# Side-chain replacements in an antibody Fv against a single-stranded DNA-binding protein

Target, the single-stranded DNA-binding protein of Thermospira aquatica: MSKSVNVVVVEGGVVREPQIRYTSEGSAYTRFAIAHTAFSQKQAEKKETSYFEVTAWGKIAEICAAYLKKGRRIIVSGKLHKSRWEDPTGQKHAKVTITANDVKFMPPSKQKKNS

Starting Fv: VH: QVQLTESGPGLVAPSQSLSITCTVSGFSLTSYFIHWVRQPPGKGLEWLVVIFTEGSADYNSALKSRLSISKDNSKSQVFLKMNSLQTDDTAMYYCARLLVEDYWGQGTTLTVSS VL: DIELTQSPATLSVTPGDSVSLSCRASQSIDVYLHWYQQKSHESPRLLIKYTKKLESGIPSRFSGSGSGTDFTLSINSVETEDFGMYFCQQSYNDQWTFGGGTKLEIK

Backbone model:
């Protein structure tokens, strides 16, 4: 078949809240951004933060728009989407985003279970 | 068929605790969030809490010291507890799946009276 | 908390009339305003989400408009099944609130 494997799973905190949008056909979609922080194994105090834009469609877009707020930790499962365009000056641009297939809300990281 | 059904004690004395259960069918609690909303007799709607799929919750800040919510995914049940009941907690209590394919239970009446 | 003020409190109409119900927010809530109907002895039902998106199964005579702080639910040619309470609700932040309601009743 013509399909190749395209899977991504990323954990991050919401840094730009989604806004709901609708196409002319009435399909829901939204975009938001998450911050993913990784640590160097060789430099234990060094943190590296990557920002990923996430696009969601349909039901997932509606869940995200209704419930995601800045600072919420989530796991996004989906696929990479690379868009390319040329601006009016002739410069070429590319952007990679995640198209979400699923979004899981993470529990608060500092909560005590036995209190 | 999506269905939500509340069950609770009906009548409770002041200072006691409320425990009500929402039983769902037709969908999984691992895929949807559940809200509790109450409506005092003859009055409007008051949002209480939402529980997320992973079990964390956002509470109405005015009531959060008295509220707790939990769930059992395998039994398709969500549990609401409210402590230190007063007569003004008398209301119809609904569980609901909101905004994303909106569904409400029929509600269960709680009366707080001596 | 974001306060939602609905007006009028009661609206008396004859079937076939067109009506508008108002909801005003105490601060901007962008488009995160939703409309519910509640008939006597029934649970609430979502009519419109995100200001103007009609929920599946809701008749096209219902429509919504507005943004920011001022929102309107419109019913074109009221039918007998439309009488009841109407509530607005905001989901702009993590403290969801409902308006006080508008009663739509037969004249």
């Amino acid at each position: 078949m013509s399909k190749s494997v395209n899977v991504v799973v990323v954990e991050g905190g919401v840094v730009r809240e989604p806004q709901i949008r609708y196409t002319s056909e009435g399909s829901a979609y939204t975009r938001f951004a998450i911050a993913h922080t990784a640590f160097s194994q060789k430099q234990a105090e060094k943190k590296e933060t990557s920002y990923f834009e996430v696009t969601a469609w349909g039901k997932i877009a509606e869940i995200c728009a209704a419930y995601l707020k800045k600072g919420r930790r989530i796991i996004v499962s989906g696929k990479l989407h690379k868009s390319r365009w040329e601006d009016p000056t002739g410069q070429k641009h590319a952007k990679v985003t995640i198209t979400a297939n699923d979004v899981k809300f993470m529990p608060p990281s500092k909560q005590k279970k036995n209190s | 068929q999506v269905q939500l059904t509340e069950s609770g004690p009906g009548l409770v004395a002041p200072s006691q605790s409320l425990s009500i259960t929402c039983t769902v069918s037709g969908f999984s609690l691992t895929s949807y969030f559940i809200h509790w909303v109450r409506q005092p007799p003859g009055k409007g709607l008051e949002w209480l809490v939402v529980i997320f799929t992973e079990g964390s919750a956002d509470y109405n800040s005015a009531l959060k010291s008295r509220l707790s919510i939990s769930k059992d995914n395998s039994k398709s049940q969500v549990f609401l507890k409210m402590n230190s009941l007063q007569t003004d907690d008398t209301a119809m209590y609904y569980c609901a799946r909101l905004l994303v394919e909106d569904y409400w239970g029929q509600g269960t009446t709680l009366t707080v009276s001596s | 908390d974001i306060e939602l003020t609905q007006s009028p409190a009661t609206l008396s109409v004859t079937p076939g009339d067109s009506v508008s119900l108002s909801c005003r927010a105490s601060q901007s809530i962008d488009v995160y305003l939703h409309w519910y109907q509640q008939k006597s002895h029934e649970s609430p039902r979502l009519l419109i989400k995100y200001t103007k998106k009609l929920e599946s199964g809701i008749p096209s005579r219902f429509s919504g408009s507005g943004s920011g702080t001022d929102f309107t639910l419109s019913i074109n040619s009221v039918e007998t099944e439309d009488f009841g309470m109407y509530f607005c609700q905001q989901s702009y932040n993590d403290q969801w609130t409902f308006g006080g309601g508008t009663k739509l009743e037969i004249k």

The site combines a helical stretch from Lys59 to Tyr67, strand residues Tyr22, Arg72, Lys104 and Phe105, and nearby loops including Pro18, Ile20, Lys69 and Pro107. Target residues have no prefix, while H: and L: mark the antibody's heavy and light chains, each numbered sequentially.

All structures are computed, and every statement about binding comes from a predicted score for the interface, with nothing measured. Each candidate is made from, and compared with, the best design so far, called the working design.

## Candidate 1

H:V50Y/H:V100K is far less likely to bind, by the model. No reliable pose emerges, so the new contacts are unknown. Originally, H:Val50 in CDR-H2 grazes Tyr67, and H:Val100 in CDR-H3 packs against Glu62 and Ile63. Tyrosine may crowd the first position, or lysine may bring an unwelcome charge beside Ile63.

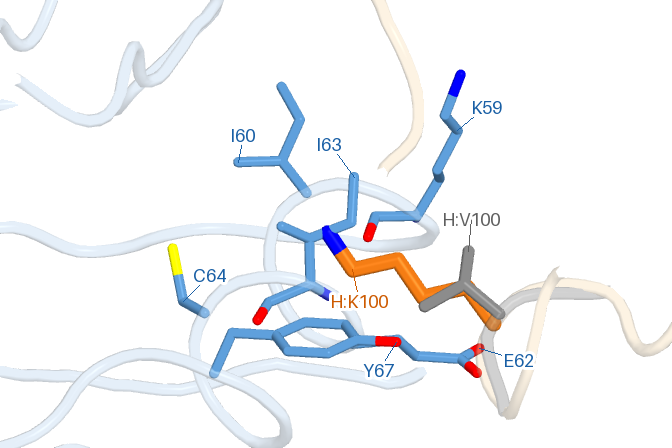
H:V100K laid onto the earlier pose near Lys59, Glu62, Ile63 and Tyr67, with the old side chain gray, the new one orange and target residues blue. These views use one predicted model apiece and draw its polar contacts as dashes; only those that persist from model to model count as bonds in the text.

## Candidate 2

With H:F33Y/L:Y50T, predicted affinity decreases sharply, and the model cannot place the Fv with confidence. H:Phe33 in CDR-H1 normally lies against Ile63, Tyr67 and Phe105, a largely nonpolar patch where an added hydroxyl may lack a partner. In CDR-L2, threonine is probably too short to cover Ile20 and Tyr22 as L:Tyr50 does.

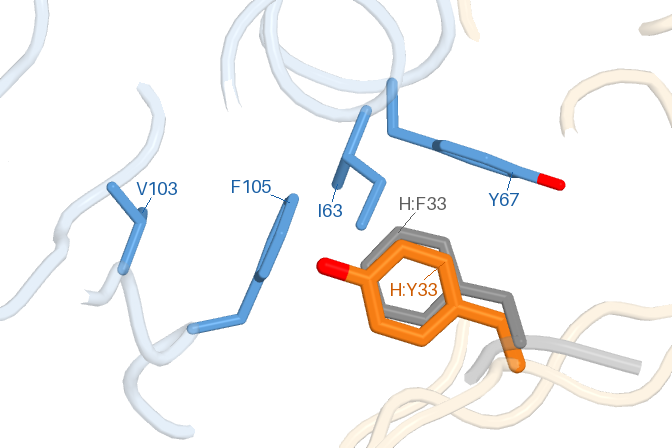
H:F33Y with Ile63, Tyr67, Val103 and Phe105.

## Candidate 3

H:F52V/H:V100I is inferior by the score. H:Phe52 in CDR-H2 spans Tyr67, Arg72 and Phe105, whereas valine only brushes Phe105. H:Ile100 keeps Glu62 and Ile63 and also reaches Lys59, so the missing ring is the likelier cause.

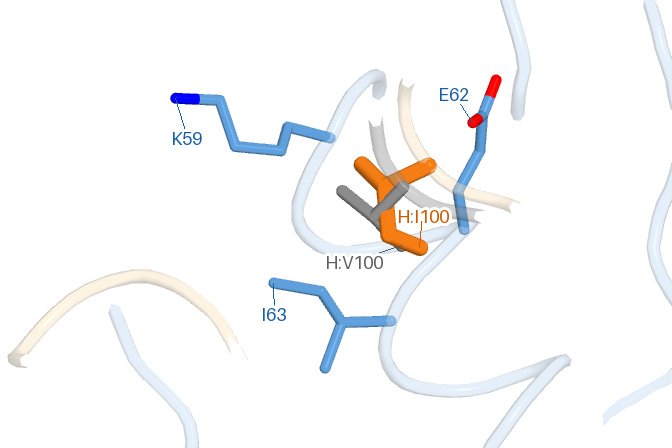
H:V100I with Lys59, Glu62 and Ile63.

## Candidate 4

H:H35W/H:S56F is predicted to be tolerated, with no clear gain. In CDR-H1, tryptophan preserves the packing of H:His35 on Tyr67 but loses its hydrogen bond. In CDR-H2, phenylalanine covers Phe105 through Pro108, where serine made only glancing contacts. Meanwhile H:Phe33 loses Ile63, and the gains and losses may cancel. The starting Fv remains the working design.

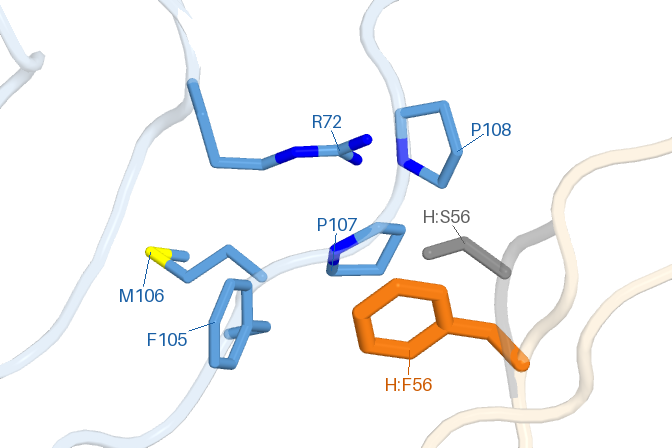
H:S56F with Arg72, Phe105, Met106, Pro107 and Pro108.

## Candidate 5

H:L98F/L:K49S is predicted to destabilize the complex severely, and no dependable pose is found. H:Leu98 in CDR-H3 hydrogen-bonds to Tyr67 through its backbone, which a bulkier side chain could displace. Serine cannot reproduce the salt bridge from framework residue L:Lys49 to Glu62. Either replacement could be responsible.

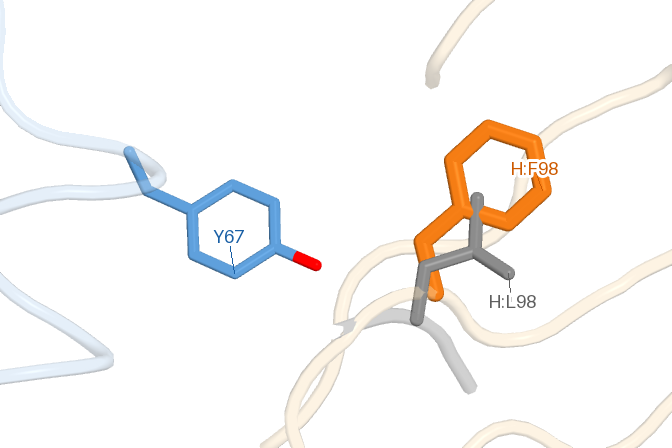
H:L98F with Tyr67.

## Candidate 6

For H:V100Q/L:Y32F, the model makes binding much less likely and leaves the pose uncertain. Glutamine puts a polar amide where valine packs on Glu62 and Ile63. In CDR-L1, phenylalanine lacks the hydroxyl that bonds L:Tyr32 to the Pro18 backbone. Both polar replacements at H:100 have now accompanied large losses, though neither is tested alone.

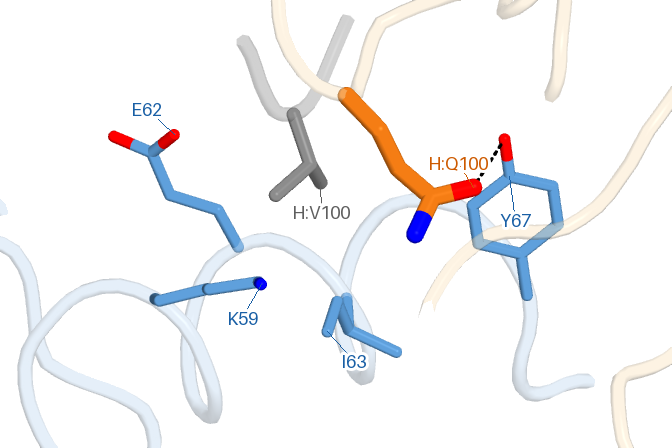
H:V100Q with Lys59, Glu62, Ile63 and Tyr67.

## Candidate 7

H:F33L/H:L98G is predicted to be highly damaging. Without a trustworthy pose, only the old contacts offer clues. Leucine offers Ile63, Tyr67 and Phe105 less surface than the ring does, and glycine may loosen the CDR-H3 backbone that bonds to Tyr67.

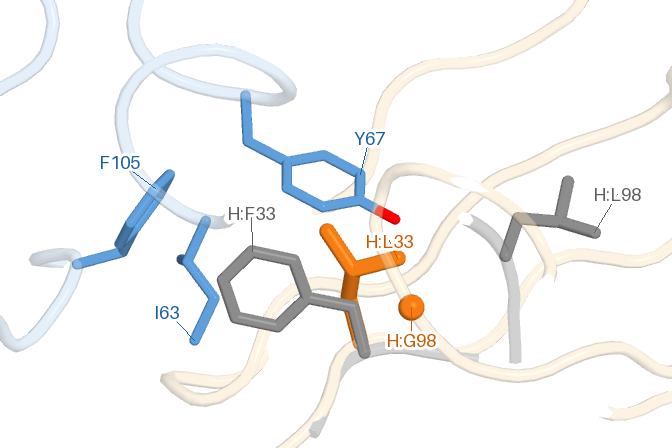
H:F33L/H:L98G laid onto the earlier pose, with Ile63, Tyr67 and Phe105.

## Candidate 8

With L:S91T/L:N93D, predicted affinity increases, and this candidate becomes the working design. The two CDR-L3 positions keep their contacts with Lys69: a backbone hydrogen bond from L:91 and a slight touch from L:93. Aspartate may complement the lysine's charge, although no salt bridge appears.

Elsewhere, H:Glu101 gains a salt bridge to Lys59 as H:Tyr32 loses its packing there, and L:Tyr50 gains Ala65 and the Ala66 backbone. The benefit may therefore be indirect.

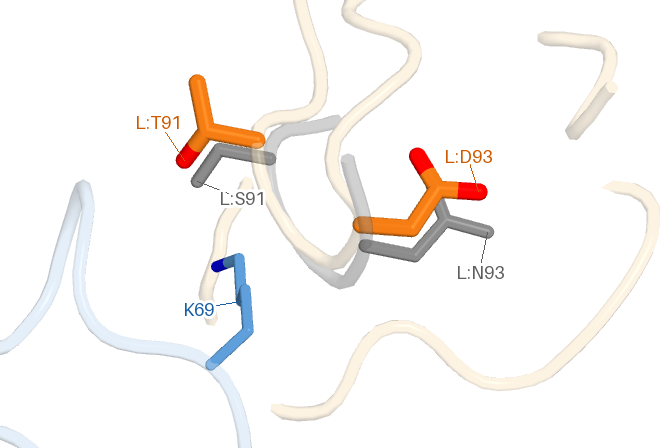
L:S91T/L:N93D with Lys69.

## Candidate 9

H:F33L/H:E54D is less likely to bind, by the model. H:Leu33 holds Tyr67 and Phe105 but loses Ile63. In CDR-H2, the shorter H:Asp54 retains Met106 and Pro107 but loses Phe105. Both replacements thus give up packing. Because H:F33L permits a pose here, H:L98G probably contributes to the larger loss in candidate 7.

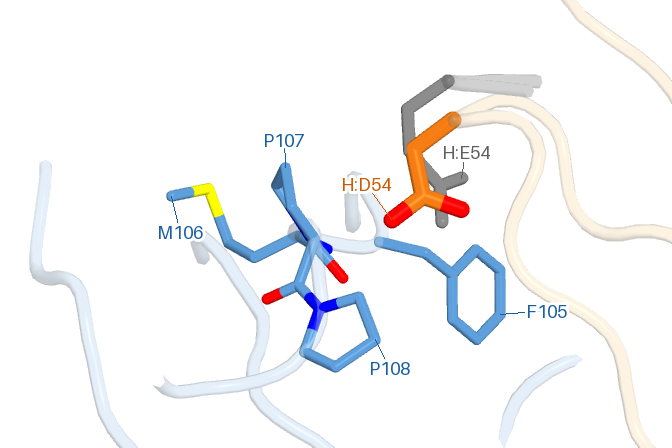
H:E54D with Phe105, Met106, Pro107 and Pro108.

## Candidate 10

H:F52H/H:V100I leaves predicted affinity about unchanged and is not adopted. Histidine trades the packing of H:Phe52 for a hydrogen bond to Arg72, whose salt bridge passes from H:Asp58 to H:Glu54. H:Ile100 adds Tyr67 to valine's contacts. Since the same isoleucine appears in candidate 3, histidine seems a better substitute than valine at H:52, perhaps because it still engages Arg72.

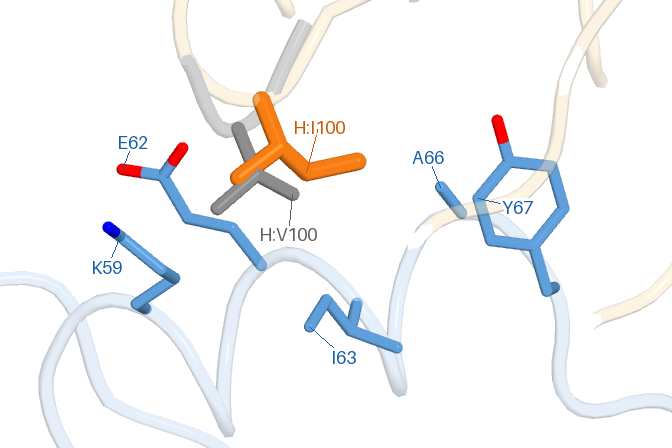
H:V100I with Lys59, Glu62, Ile63, Ala66 and Tyr67.

## Candidate 11

H:S56T/H:D102P is superior by the score, and both replacements are carried forward. Threonine, with its extra methyl group, packs on Pro107, which serine only skims, while H:Glu54 gives up Met106 and Pro107. H:102 in CDR-H3 has no persistent target contact before or after. Proline could help by stiffening the loop or removing a charge, but the two replacements cannot be credited separately.

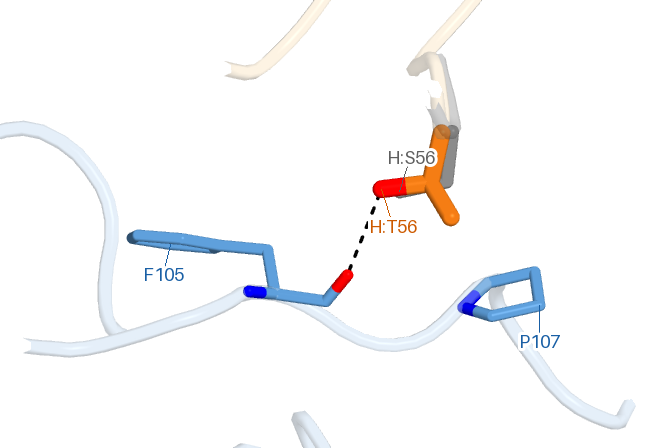
H:S56T with Phe105 and Pro107, the old binder laid onto the new pose.

## Candidate 12

H:F33H/H:F52Y is predicted to destabilize the complex. H:His33 keeps Tyr67 and Phe105 but, like leucine, loses Ile63. H:Tyr52 keeps Tyr67 and Arg72 but loses Phe105. New contacts with Pro108, Gln19 and Ala66 apparently do not make up for weaker coverage of this hydrophobic patch.

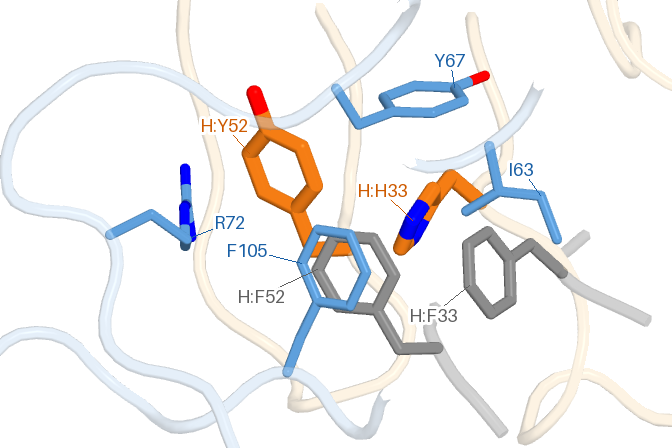
H:F33H/H:F52Y with Ile63, Tyr67, Arg72 and Phe105.

## Candidate 13

L:Y32K/L:D94E is predicted to be advantageous and gives the new working design. Lysine exchanges tyrosine's hydrogen bond to the Pro18 backbone for a salt bridge with Glu17, although it also sits near the like-charged Lys69. In CDR-L3, L:Glu94 just reaches Lys69, which aspartate does not steadily contact. The salt bridge is a plausible source of the gain, and the glutamate may soften the repulsion.

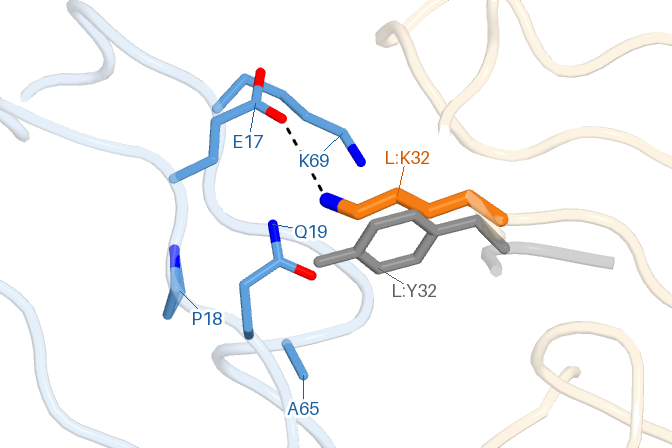
L:Y32K with Glu17, Pro18, Gln19, Ala65 and Lys69.

## Candidate 14

Predicted affinity decreases with H:V100Y/L:K49Y. H:Tyr100 packs on Lys59 and Ile63 but loses valine's contact with Glu62, and L:Tyr49 reduces the Glu62 salt bridge to simple packing. H:Ser31 and H:Tyr32 also release Lys59. A new salt bridge from H:Glu54 to Lys104 seems insufficient to offset these losses along the helix.

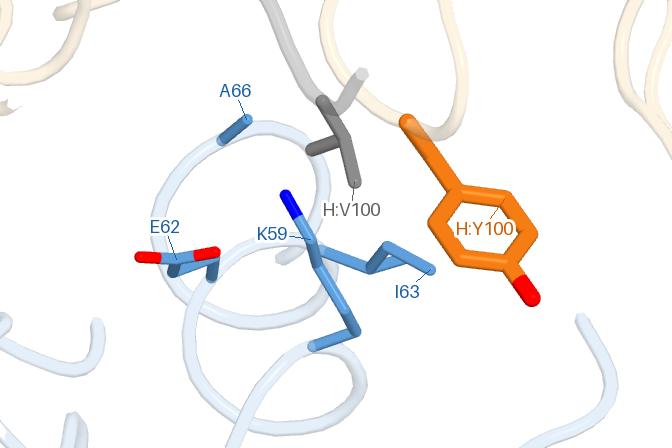
H:V100Y with Lys59, Glu62, Ile63 and Ala66.

## Candidate 15

By the score, H:Y32E/L:W96L is inferior. In CDR-H1, glutamate turns tyrosine's packing on Lys59 into a salt bridge, and H:Glu101 forms another, though H:Ser31 loses its backbone bond there. In CDR-L3, leucine gives up the packing of L:Trp96 on Tyr67. That aromatic contact may be worth more than added charge pairs with Lys59.

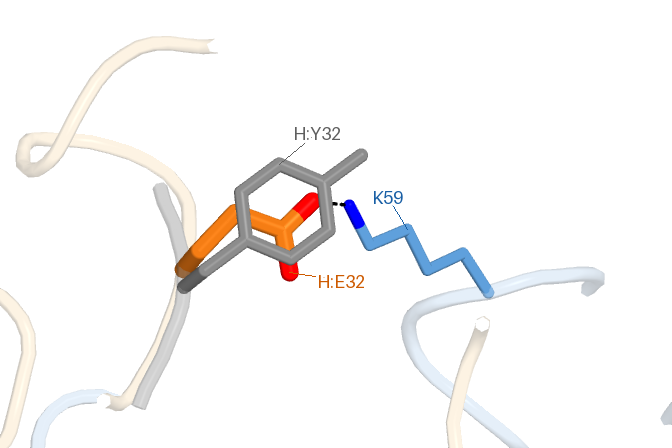
H:Y32E with Lys59.

## Candidate 16

H:Y32Q/L:Y50W is about as likely to bind as the working design, by the model, and is not retained. Glutamine has little of tyrosine's contact with Lys59, but H:Glu101 packs on that lysine and pairs with its charge. L:Trp50 keeps Ile20 and adds Ala65 and Ala66. The larger ring fits, yet the pair brings no net gain.

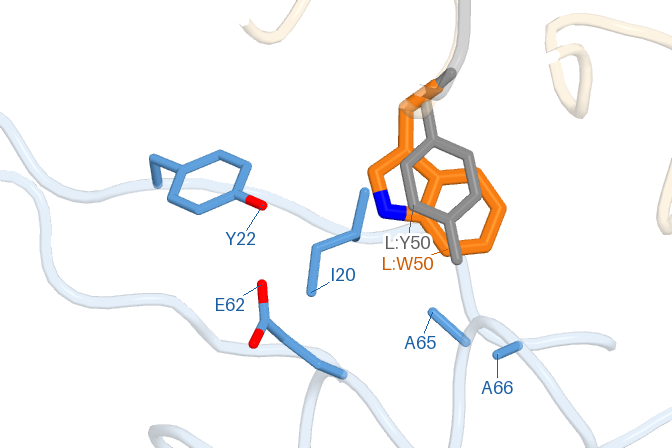
L:Y50W with Ile20, Tyr22, Glu62, Ala65 and Ala66.

## Candidate 17

H:V100F/L:K32D is predicted to be damaging. Like tyrosine, phenylalanine at H:100 keeps Lys59 and Ile63 but loses Glu62. H:Ser31 and H:Tyr32 again release Lys59, suggesting that a ring here displaces CDR-H1. L:Asp32 cannot pair with the acidic Glu17 and makes no lasting target contact.

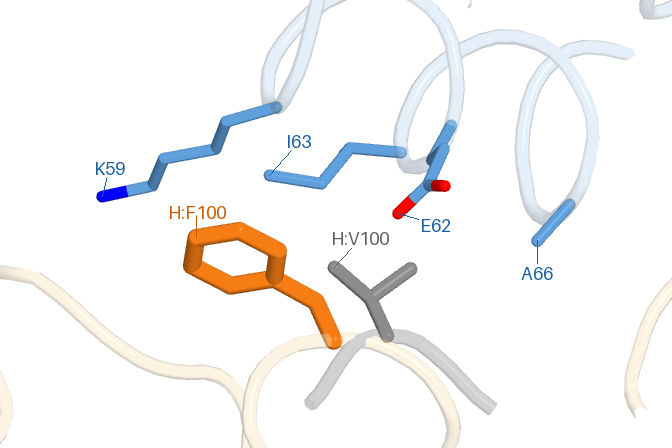
H:V100F with Lys59, Glu62, Ile63 and Ala66.

## Candidate 18

H:E54D/L:K32Y is far inferior by the score. H:Glu54 packs on Lys104 and Phe105 and bonds to the Phe105 backbone, whereas aspartate hardly reaches Phe105. Restoring L:Tyr32 recovers the Pro18 bond at the expense of the Glu17 salt bridge. The result is consistent with candidates 9 and 13, though it isolates neither replacement.

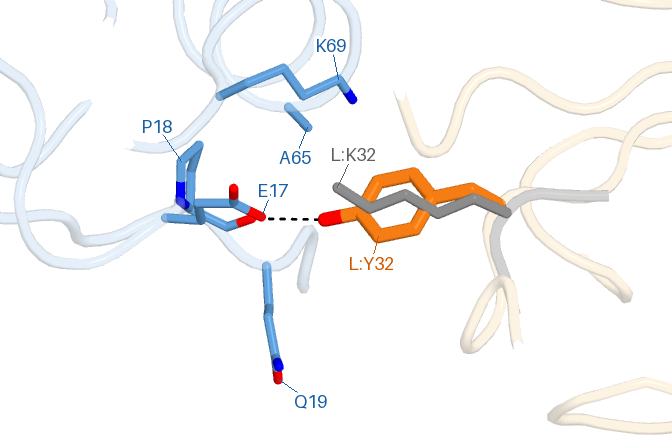
L:K32Y with Glu17, Pro18, Gln19, Ala65 and Lys69.

## The final design

The best design is candidate 13, which carries H:S56T/H:D102P and L:Y32K/L:S91T/L:N93D/L:D94E. It is far more likely to bind than the starting Fv, by the model, and its interface is predicted with moderate confidence.

Final Fv: VH: QVQLTESGPGLVAPSQSLSITCTVSGFSLTSYFIHWVRQPPGKGLEWLVVIFTEGTADYNSALKSRLSISKDNSKSQVFLKMNSLQTDDTAMYYCARLLVEPYWGQGTTLTVSS VL: DIELTQSPATLSVTPGDSVSLSCRASQSIDVKLHWYQQKSHESPRLLIKYTKKLESGIPSRFSGSGSGTDFTLSINSVETEDFGMYFCQQTYDEQWTFGGGTKLEIK

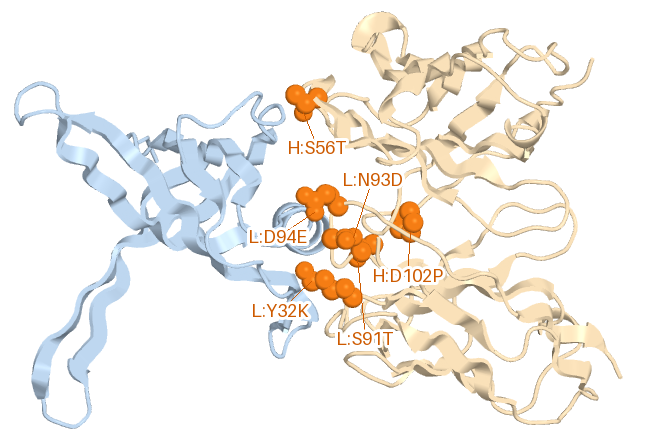
The final complex, with the target pale blue, the binder pale orange and side chains that differ from the start as orange spheres.

## What the predictions favor

Because replacements come in pairs, these preferences are inferences. The predictions favor aromatic coverage of Ile63, Tyr67 and Phe105, supplied by H:Phe33, H:Phe52 and L:Trp96, with H:His35 hydrogen-bonding to Tyr67. Histidine at H:52 and tryptophan at H:35 appear tolerated in their pairings. H:100 suits valine or isoleucine against the helix, and L:50 suits a large aromatic ring over Ile20.

Around this core, they favor complementary charges: L:Lys32 for Glu17, L:Lys49 for Glu62, H:Asp58 for Arg72, and possibly acidic CDR-L3 residues near Lys69. Glutamate at H:54 supplies the reach to Phe105, and threonine at H:56 packs on Pro107. L:Thr91 and H:Pro102 belong to favorable pairs, but their own roles are unresolved.

The replacements to avoid are those that accompany predicted losses: polar or aromatic side chains at H:100, substitutes for H:Phe33 or H:Leu98, aspartate at H:54, and removal of the positive charge at L:32 or L:49. Shrinking H:52, L:50 or L:96 to a nonaromatic residue is also disfavored, and extra contacts at the rim do not by themselves ensure higher predicted affinity.